Student: The target is the DUF1310 domain-containing protein from Gemella sanguinis: MQAEDIKLTLKQIVESKEVKDLSEQLFKRLDEAALTPNGKIKTYRIDENVLKVNPMGGISLRFIINDDEDIVLGTVLNLFSEEKGLEFGALSRSPEFNKLIG

The starting nanobody, numbered sequentially along its chain, is: QVQLVESGGGLVQPGGSLRLSCAASGFTVSRRVMAWFRQAPGKEREGVSWLIGPVGVTTYVDSVKDRFTISRHNANNTVYLQMNMLKPEDTAIYYCAAMTRLRNFYDPDNYDYWGQGTQVTVSS

In silico complex, binder last:
Amino acid sequence: MQAEDIKLTLKQIVESKEVKDLSEQLFKRLDEAALTPNGKIKTYRIDENVLKVNPMGGISLRFIINDDEDIVLGTVLNLFSEEKGLEFGALSRSPEFNKLIG
Amino acid sequence: QVQLVESGGGLVQPGGSLRLSCAASGFTVSRRVMAWFRQAPGKEREGVSWLIGPVGVTTYVDSVKDRFTISRHNANNTVYLQMNMLKPEDTAIYYCAAMTRLRNFYDPDNYDYWGQGTQVTVSS
Repeated sequence: MQAEDIKLTLKQIVESKEVKDLSEQLFKRLDEAALTPNGKIKTYRIDENVLKVNPMGGISLRFIINDDEDIVLGTVLNLFSEEKGLEFGALSRSPEFNKLIG
Repeated sequence: QVQLVESGGGLVQPGGSLRLSCAASGFTVSRRVMAWFRQAPGKEREGVSWLIGPVGVTTYVDSVKDRFTISRHNANNTVYLQMNMLKPEDTAIYYCAAMTRLRNFYDPDNYDYWGQGTQVTVSS
């Protein structure tokens, strides 16, 4: 088993329907019109370069917003939450993200 | 307490099929990483298939891809391994395993719970 194999599987996890649904819920909580032409958050993608298993558990991930590498939102995906099962931890918001929502 | 019980192993001819079962108690399979590992005589234990419960993602070692399918039945809290087109090289003791914290799931040392194994023998 290779480090590249785990990264491919992590990519599959974060691109799953369950994680996409969770991500959409998060973005709409931050921007009610998210992922529509009227939203501040119009598109997102996962930054594959930072995708990894977090040493304290979960998957470290970063969203790149509106295809602008300065507008980023970082978090940890927790798969084994007792209450919710699948959930995001605390958010790390770039200055440009704060200006966008702002 | 956590328990994993494998069943469904046996003797089968090359080209045949078997379905392994892993009945779990003490946790919910849909909320954990579940895996099948196998160990052939004189060889190291190797990963076979993985099911990332919360998101339903599955993956396989290359040698069994397109022949084996991991699945689960949540009402029975059971994970399955459907093994088709079996080869003599698939002969091994097959183990079910569960991980309580997400770590490198390809590394058997990261699995906290193991069944006792079920023998699969592929021989004419």

Tutor: All the structures and binding changes here are computed predictions, not measurements.

Student: In the first round, does T58K make the nanobody's association with the target less stable?

Tutor: No, predicted stability is about the same. The binder's Thr58, in CDR2, only grazes the target's Gln12, and lysine finds no lasting partner. With so little contact, this position seems to matter little. The starting design remains the reference against which edits are compared.

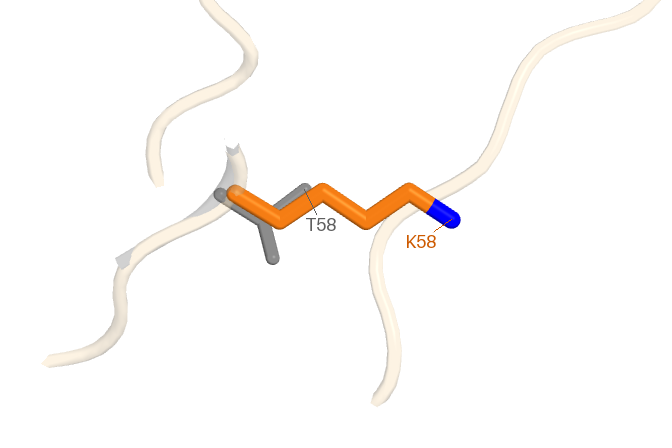
T58K, with the old side chain gray and the new one orange; target residues are blue in the close-ups, though none is near enough to appear here. Throughout, dashed lines are the polar contacts of just the one model drawn; only those that persist from model to model count as bonds in the text.

Student: What does V55H do to complex formation?

Tutor: Complex formation is predicted to be disfavoured, so the edit is dropped. Val55 in CDR2 rests against the target's Ile13 and Leu86. Histidine keeps Ile13 but trades Leu86 for Glu18, while the binder's Pro54 loses the target's Leu79 and Phe80. A larger, more polar ring probably unsettles this hydrophobic patch.

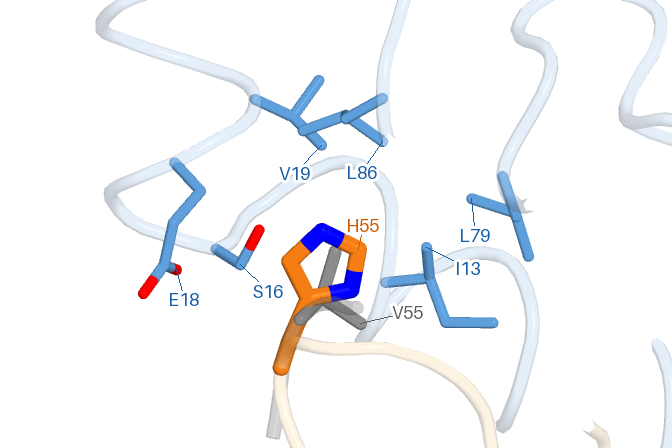
V55H among the target's Ile13, Glu18, Leu79 and Leu86.

Student: Is T59F enhancing, neutral or detrimental for affinity?

Tutor: Enhancing, by prediction, and it becomes the reference. Thr59 in CDR2 hardly reaches the target's helical Thr9, whereas phenylalanine lies against it, plausibly covering more surface. Contacts shift elsewhere too: the binder's Thr28 and Arg31 pick up new interactions with the target's Glu82, so the gain may not be purely local.

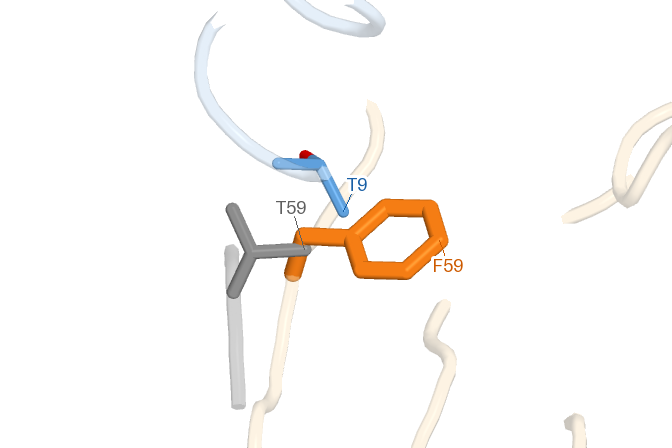
T59F beside the target's Thr9.

Student: Does T28V make the association less stable?

Tutor: No, computed stability hardly moves, and the reference stands. Thr28 in CDR1 makes a backbone hydrogen bond to the target's Glu82. Valine has no persistent contact, and the binder's Arg31 stops leaning on Glu82. Those interactions appear to contribute little.

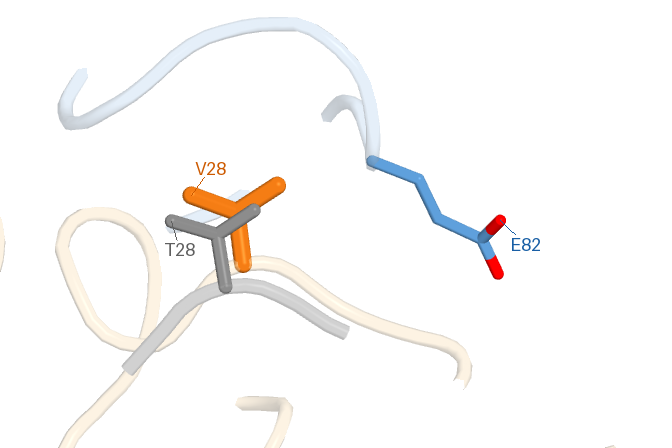
T28V near the target's Glu82.

Student: How does I52V/V57Y affect complex formation?

Tutor: It is predicted to be disfavoured, and neither edit is kept. Both sit in CDR2. Position 52 still touches the target's Ile13 with a shorter side chain, while position 57 moves from the target's Gln12 and Ile13 to Thr9 and Gln12. Looser hydrophobic cover over Ile13 could explain the loss, but the edits cannot be judged separately.

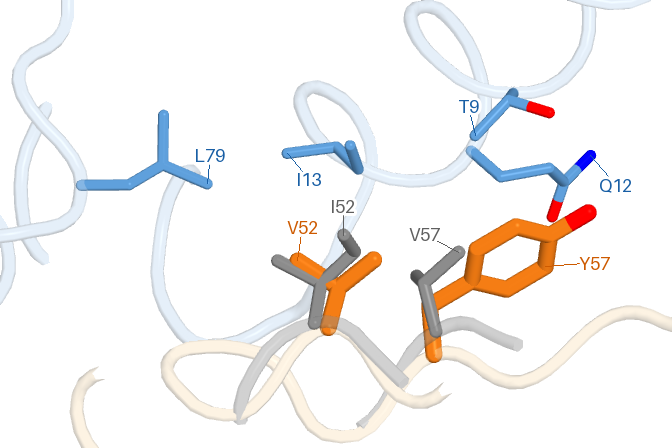
I52V/V57Y with the target's Thr9, Gln12, Ile13 and Leu79.

Student: How would you classify the effect of V55Y on affinity?

Tutor: Strongly detrimental in the prediction, so it is discarded. In the reference, Val55 nestles against the target's Ile13 and Ser16. With tyrosine, the binder cannot be placed reliably, so there are no new contacts to interpret. The ring may simply be too big for the space.

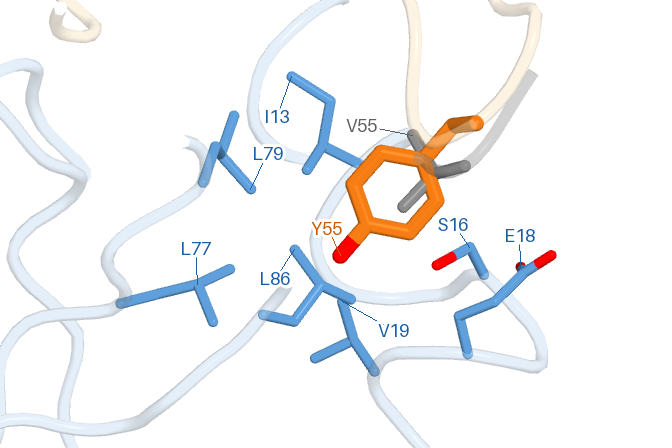
V55Y near the target's Ile13, Ser16, Glu18 and Leu86.

Student: Does V55I make the association less stable?

Tutor: Yes, the modelled association becomes less stable, and valine stays. Isoleucine keeps the target's Ile13 and Ser16 and also reaches Glu18. It is just as nonpolar as valine, which suggests a size limit: even one extra carbon pushes toward a charged residue that offers it little.

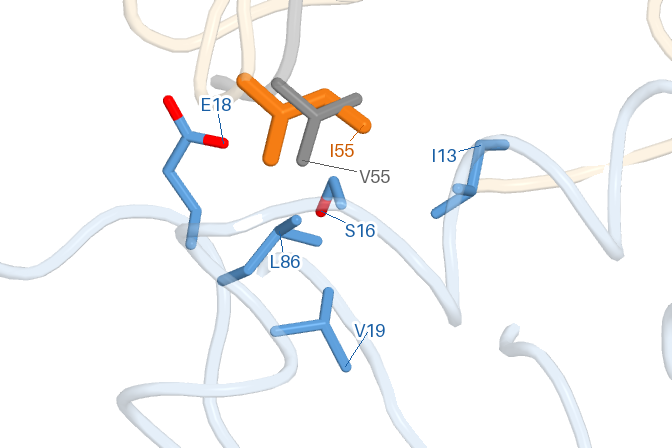
V55I with the target's Ile13, Ser16 and Glu18.

Student: What about complex formation with V55H, now that the binder carries Phe59?

Tutor: It is predicted to be strongly disfavoured, and the reference is unchanged. Valine's fit against the target's Ile13 and Ser16 gives way to a complex with no trustworthy arrangement. Histidine fares poorly in both backgrounds, consistent with a cramped site.

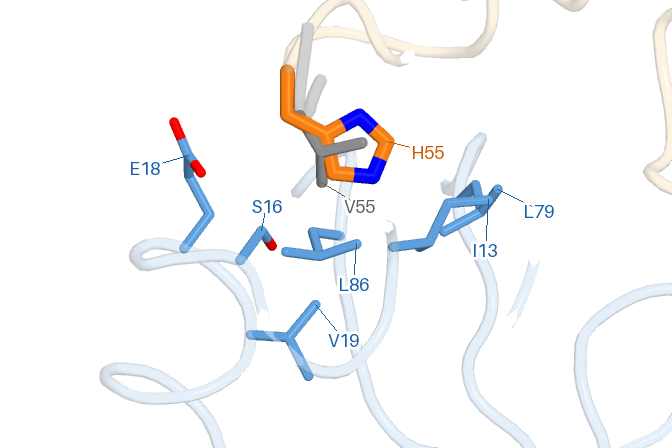
V55H near the target's Ile13, Ser16, Glu18 and Leu86.

Student: Is P54V enhancing, neutral or detrimental?

Tutor: Detrimental to predicted affinity, so it is not adopted. Pro54 in CDR2 sits against the target's loop residues Leu79 and Leu86, and valine touches the same ones. The binder's Leu102 loses some contact with the target's Asn78, but the contacts explain little. Proline's restraint on the backbone may be what counts.

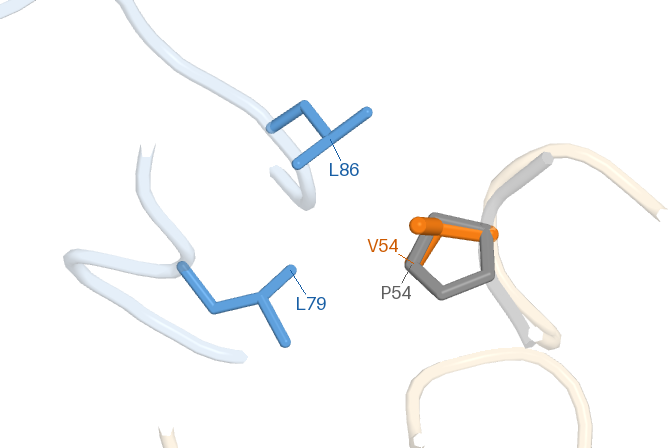
P54V with the target's Leu79 and Leu86.

Student: Does P54S make the association less stable?

Tutor: Yes, it is expected to become less stable, and proline is retained. Serine hydrogen-bonds to the backbone of the target's Leu79 but gives up the nonpolar contact with Leu79 and Leu86. The binder's CDR1 also lets go of the target's Glu82. The new bond apparently cannot replace a rigid, hydrophobic ring.

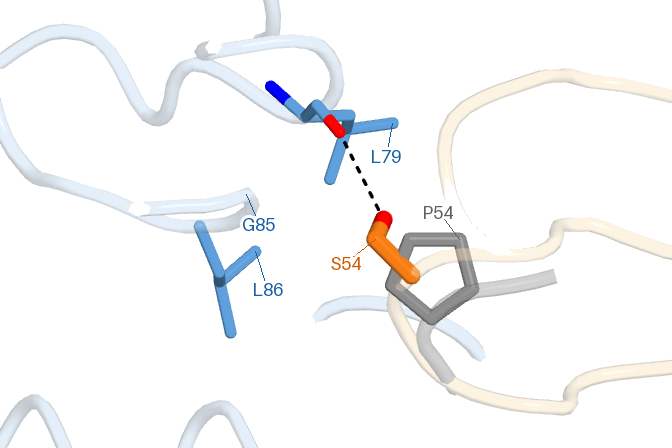
P54S with the target's Leu79, Gly85 and Leu86.

Student: What is the outlook for complex formation with P54F?

Tutor: It is predicted to be disfavoured, leaving the reference as it is. Phenylalanine still meets the target's Leu79 and Leu86, but the binder's Leu102 parts from the target's Asn78. Polar, branched and aromatic replacements all fall short, which points to proline's shape rather than hydrophobicity alone.

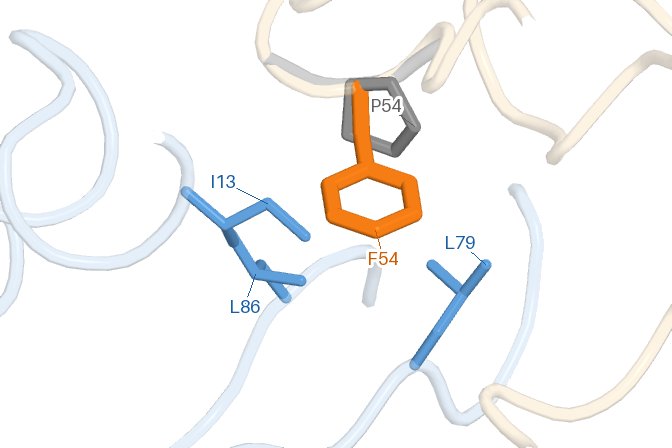
P54F with the target's Ile13, Leu79 and Leu86.

Student: How do you classify L102F?

Tutor: As enhancing for predicted affinity, and it joins Phe59 in the new reference. Leu102 in CDR3 touches the target's Ile59, Asn78 and Leu79, with backbone hydrogen bonds to Gly58 and Asn78. Phenylalanine gives up those bonds but contacts the target's Leu10, Val53, Gly58, Ile59, Leu79 and Phe80. It probably fills this hydrophobic pocket between helix, strands and loop more completely. The binder's Arg32 and Val33 also settle against Phe80.

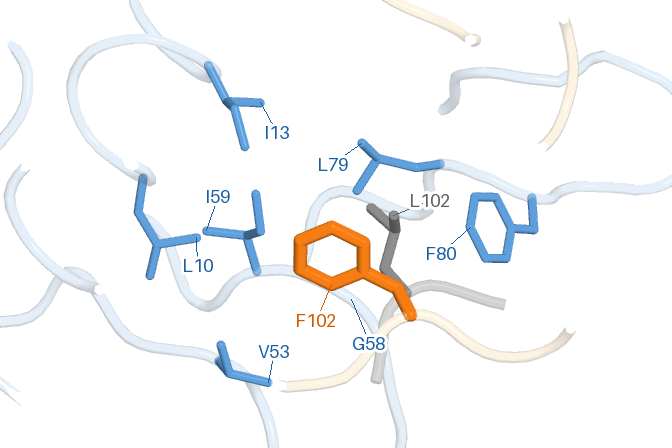
L102F among the target's Leu10, Val53, Gly58, Ile59, Leu79 and Phe80.

Student: Does F59Y make the association less stable?

Tutor: Yes, predicted stability falls, so Phe59 stays. In the reference it spans the target's Thr9, Gln12 and Ile13. Tyrosine instead contacts Asp5 and hydrogen-bonds to it, while the binder's Phe105 loses the target's Ile6 and Ile13. Satisfying the hydroxyl seems to cost better packing along the helix.

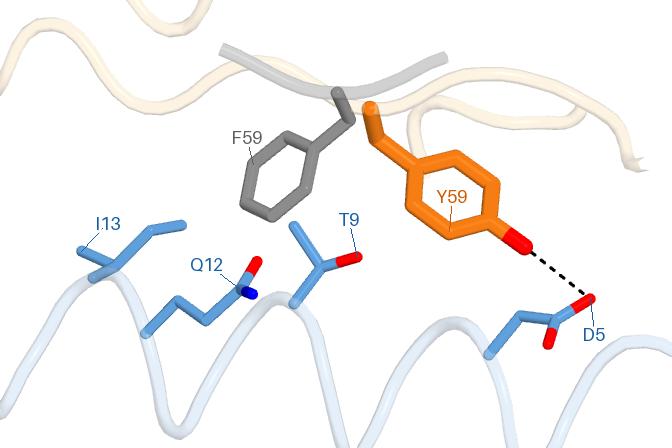
F59Y with the target's Asp5, Thr9, Gln12 and Ile13.

Student: What happens to complex formation with F102V/Y106L?

Tutor: It is predicted to be heavily disfavoured, and both CDR3 edits are dropped. Val102 regains a backbone hydrogen bond with the target's Gly58 but no longer reaches Leu10. Tyr106 lies on the target's Asp5, Ile6 and Thr9 and hydrogen-bonds to Thr9; leucine keeps only Ile6. The binder's Phe59 also loses its helix contacts. Shrinking both aromatics probably leaves gaps, though each edit's share is unknown.

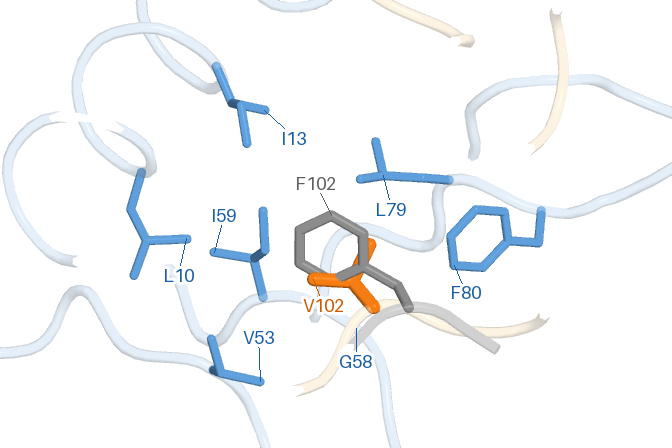
F102V among the target's Leu10, Val53, Gly58, Ile59, Leu79 and Phe80.

Student: Is R32Y/R101P enhancing, neutral or detrimental?

Tutor: Severely detrimental to computed affinity, so neither is carried forward. Arg32 in CDR1 lies against the target's Phe80, while tyrosine holds no stable contact. Arg101 in CDR3 only skims the target, and proline there touches Leu79. The binder's Val33 and Pro54 lose Phe80 too. Uncovering Phe80 or bending CDR3 beside Phe102 could be responsible.

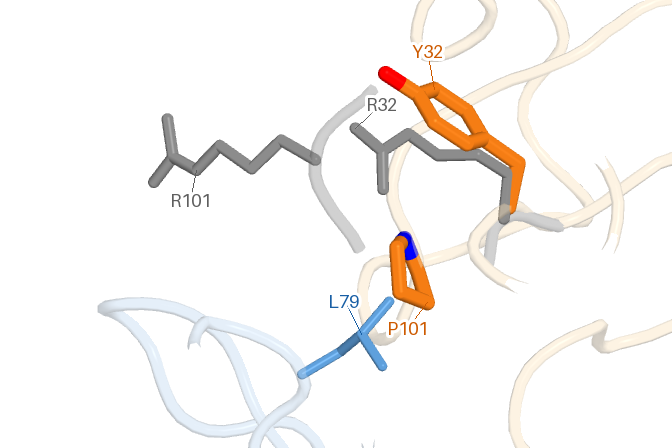
R32Y/R101P near the target's Leu79, with the old binder superimposed on the new pose.

Student: Does R31Q/R101T make the association less stable?

Tutor: No, modelled stability is much the same, and the reference stands. Arg31 in CDR1 hydrogen-bonds to the backbone of the target's Ser81 and Glu82, whereas glutamine merely brushes Phe80. Thr101 stays as peripheral as arginine. Those bonds look dispensable, perhaps because water competes for them, although compensation between the edits is possible.

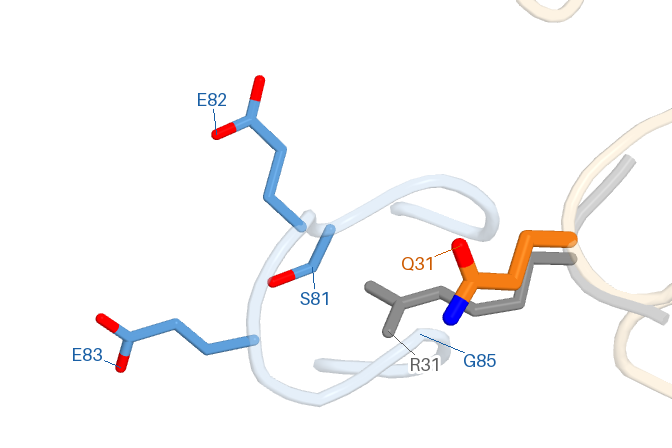
R31Q near the target's Ser81, Glu82 and Glu83.

Student: How does complex formation fare with R32K/V55T?

Tutor: It is predicted to be disfavoured, and the pair is set aside. Lys32 makes much less contact with the target's Phe80 than arginine does. Val55 here touches the target's Glu18 and Leu86, and threonine keeps only Leu86. Losing arginine's flat end or putting a hydroxyl into a nonpolar patch might each account for it.

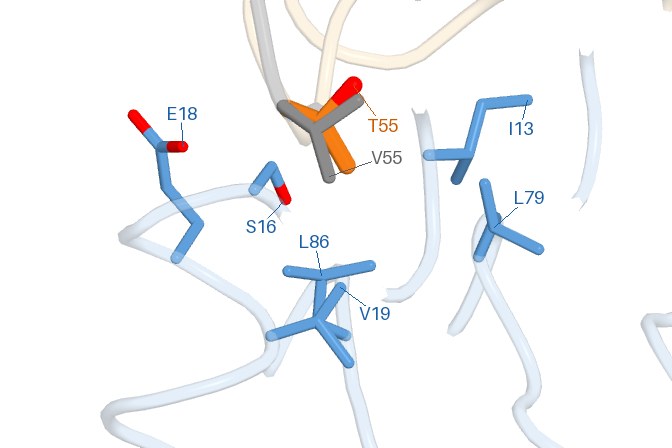
V55T with the target's Ile13, Glu18 and Leu86.

Student: Which class does R101S/Y106F fall into?

Tutor: Neutral for predicted affinity, so the reference holds. Ser101 remains at the fringe. Phe106 cannot hydrogen-bond to the target's Thr9, but keeps the packing on Asp5, Ile6 and Thr9 and adds Met1. This suggests the ring matters more than the hydroxyl at 106, and that position 101 tolerates small polar residues.

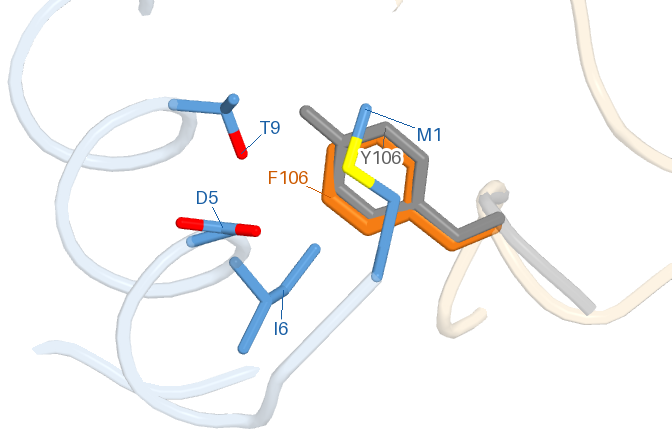
Y106F with the target's Met1, Asp5, Ile6 and Thr9.

Student: Does F59T/T100I make the association less stable?

Tutor: No, it is predicted to become more stable, and both edits enter the reference. Restoring Thr59 gives up the ring's packing on the target's Thr9, Gln12 and Ile13, while the binder's Val55 and Val57 move in on Ile13. Ile100 in CDR3, like threonine, scarcely touches the target's Phe80. The contacts do not clearly explain the gain. Isoleucine might support the loop's shape, but neither edit can be credited alone.

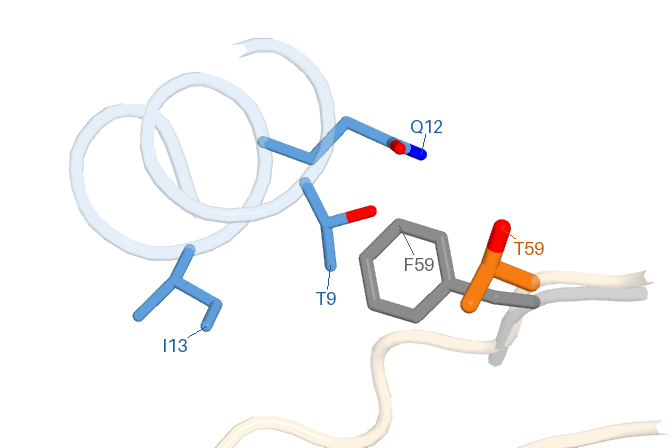
F59T with the target's Thr9, Gln12 and Ile13.

Student: Which design is best overall?

Tutor: This one, which differs from the start by T100I/L102F. It is predicted to bind far better, with a confidently modelled interface: QVQLVESGGGLVQPGGSLRLSCAASGFTVSRRVMAWFRQAPGKEREGVSWLIGPVGVTTYVDSVKDRFTISRHNANNTVYLQMNMLKPEDTAIYYCAAMIRFRNFYDPDNYDYWGQGTQVTVSS

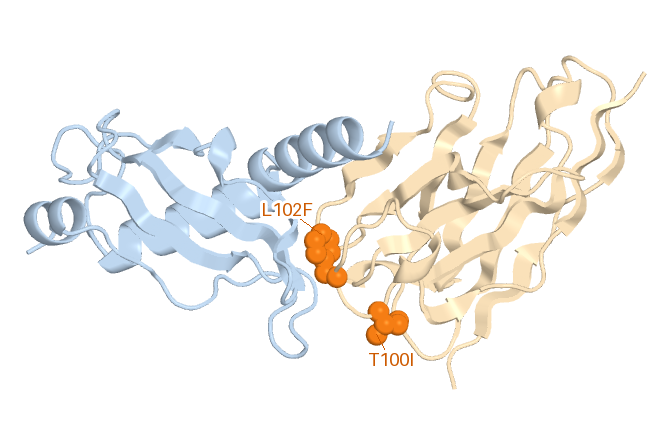
The whole final complex, with the target pale blue, the binder pale orange and side chains that differ from the start as orange spheres.

Student: So what does this target want from a binder?

Tutor: The predictions favour close nonpolar packing. Phenylalanine at binder position 102 suits the pocket formed by the target's Val53, Gly58, Ile59, Leu79 and Phe80. Pro54 suits the target's Leu79 and Leu86, and Val55 fits the tight space by Ile13, which the binder's Ile52 and Val57 also cover. The binder's Asn104, Phe105 and an aromatic ring at 106 lie along the target's helix around Ile6 and Thr9, while its Arg32 and Val33 cover the target's Phe80.

Binder positions 28, 31, 58 and 101 appear more forgiving. Position 59 depends on context: phenylalanine helps alongside Leu102, yet the best design has threonine there with Ile100 and Phe102. The predictions argue against enlarging Val55, replacing Pro54, shrinking the rings at 102 and 106 together, or trading good packing for a hydrogen bond.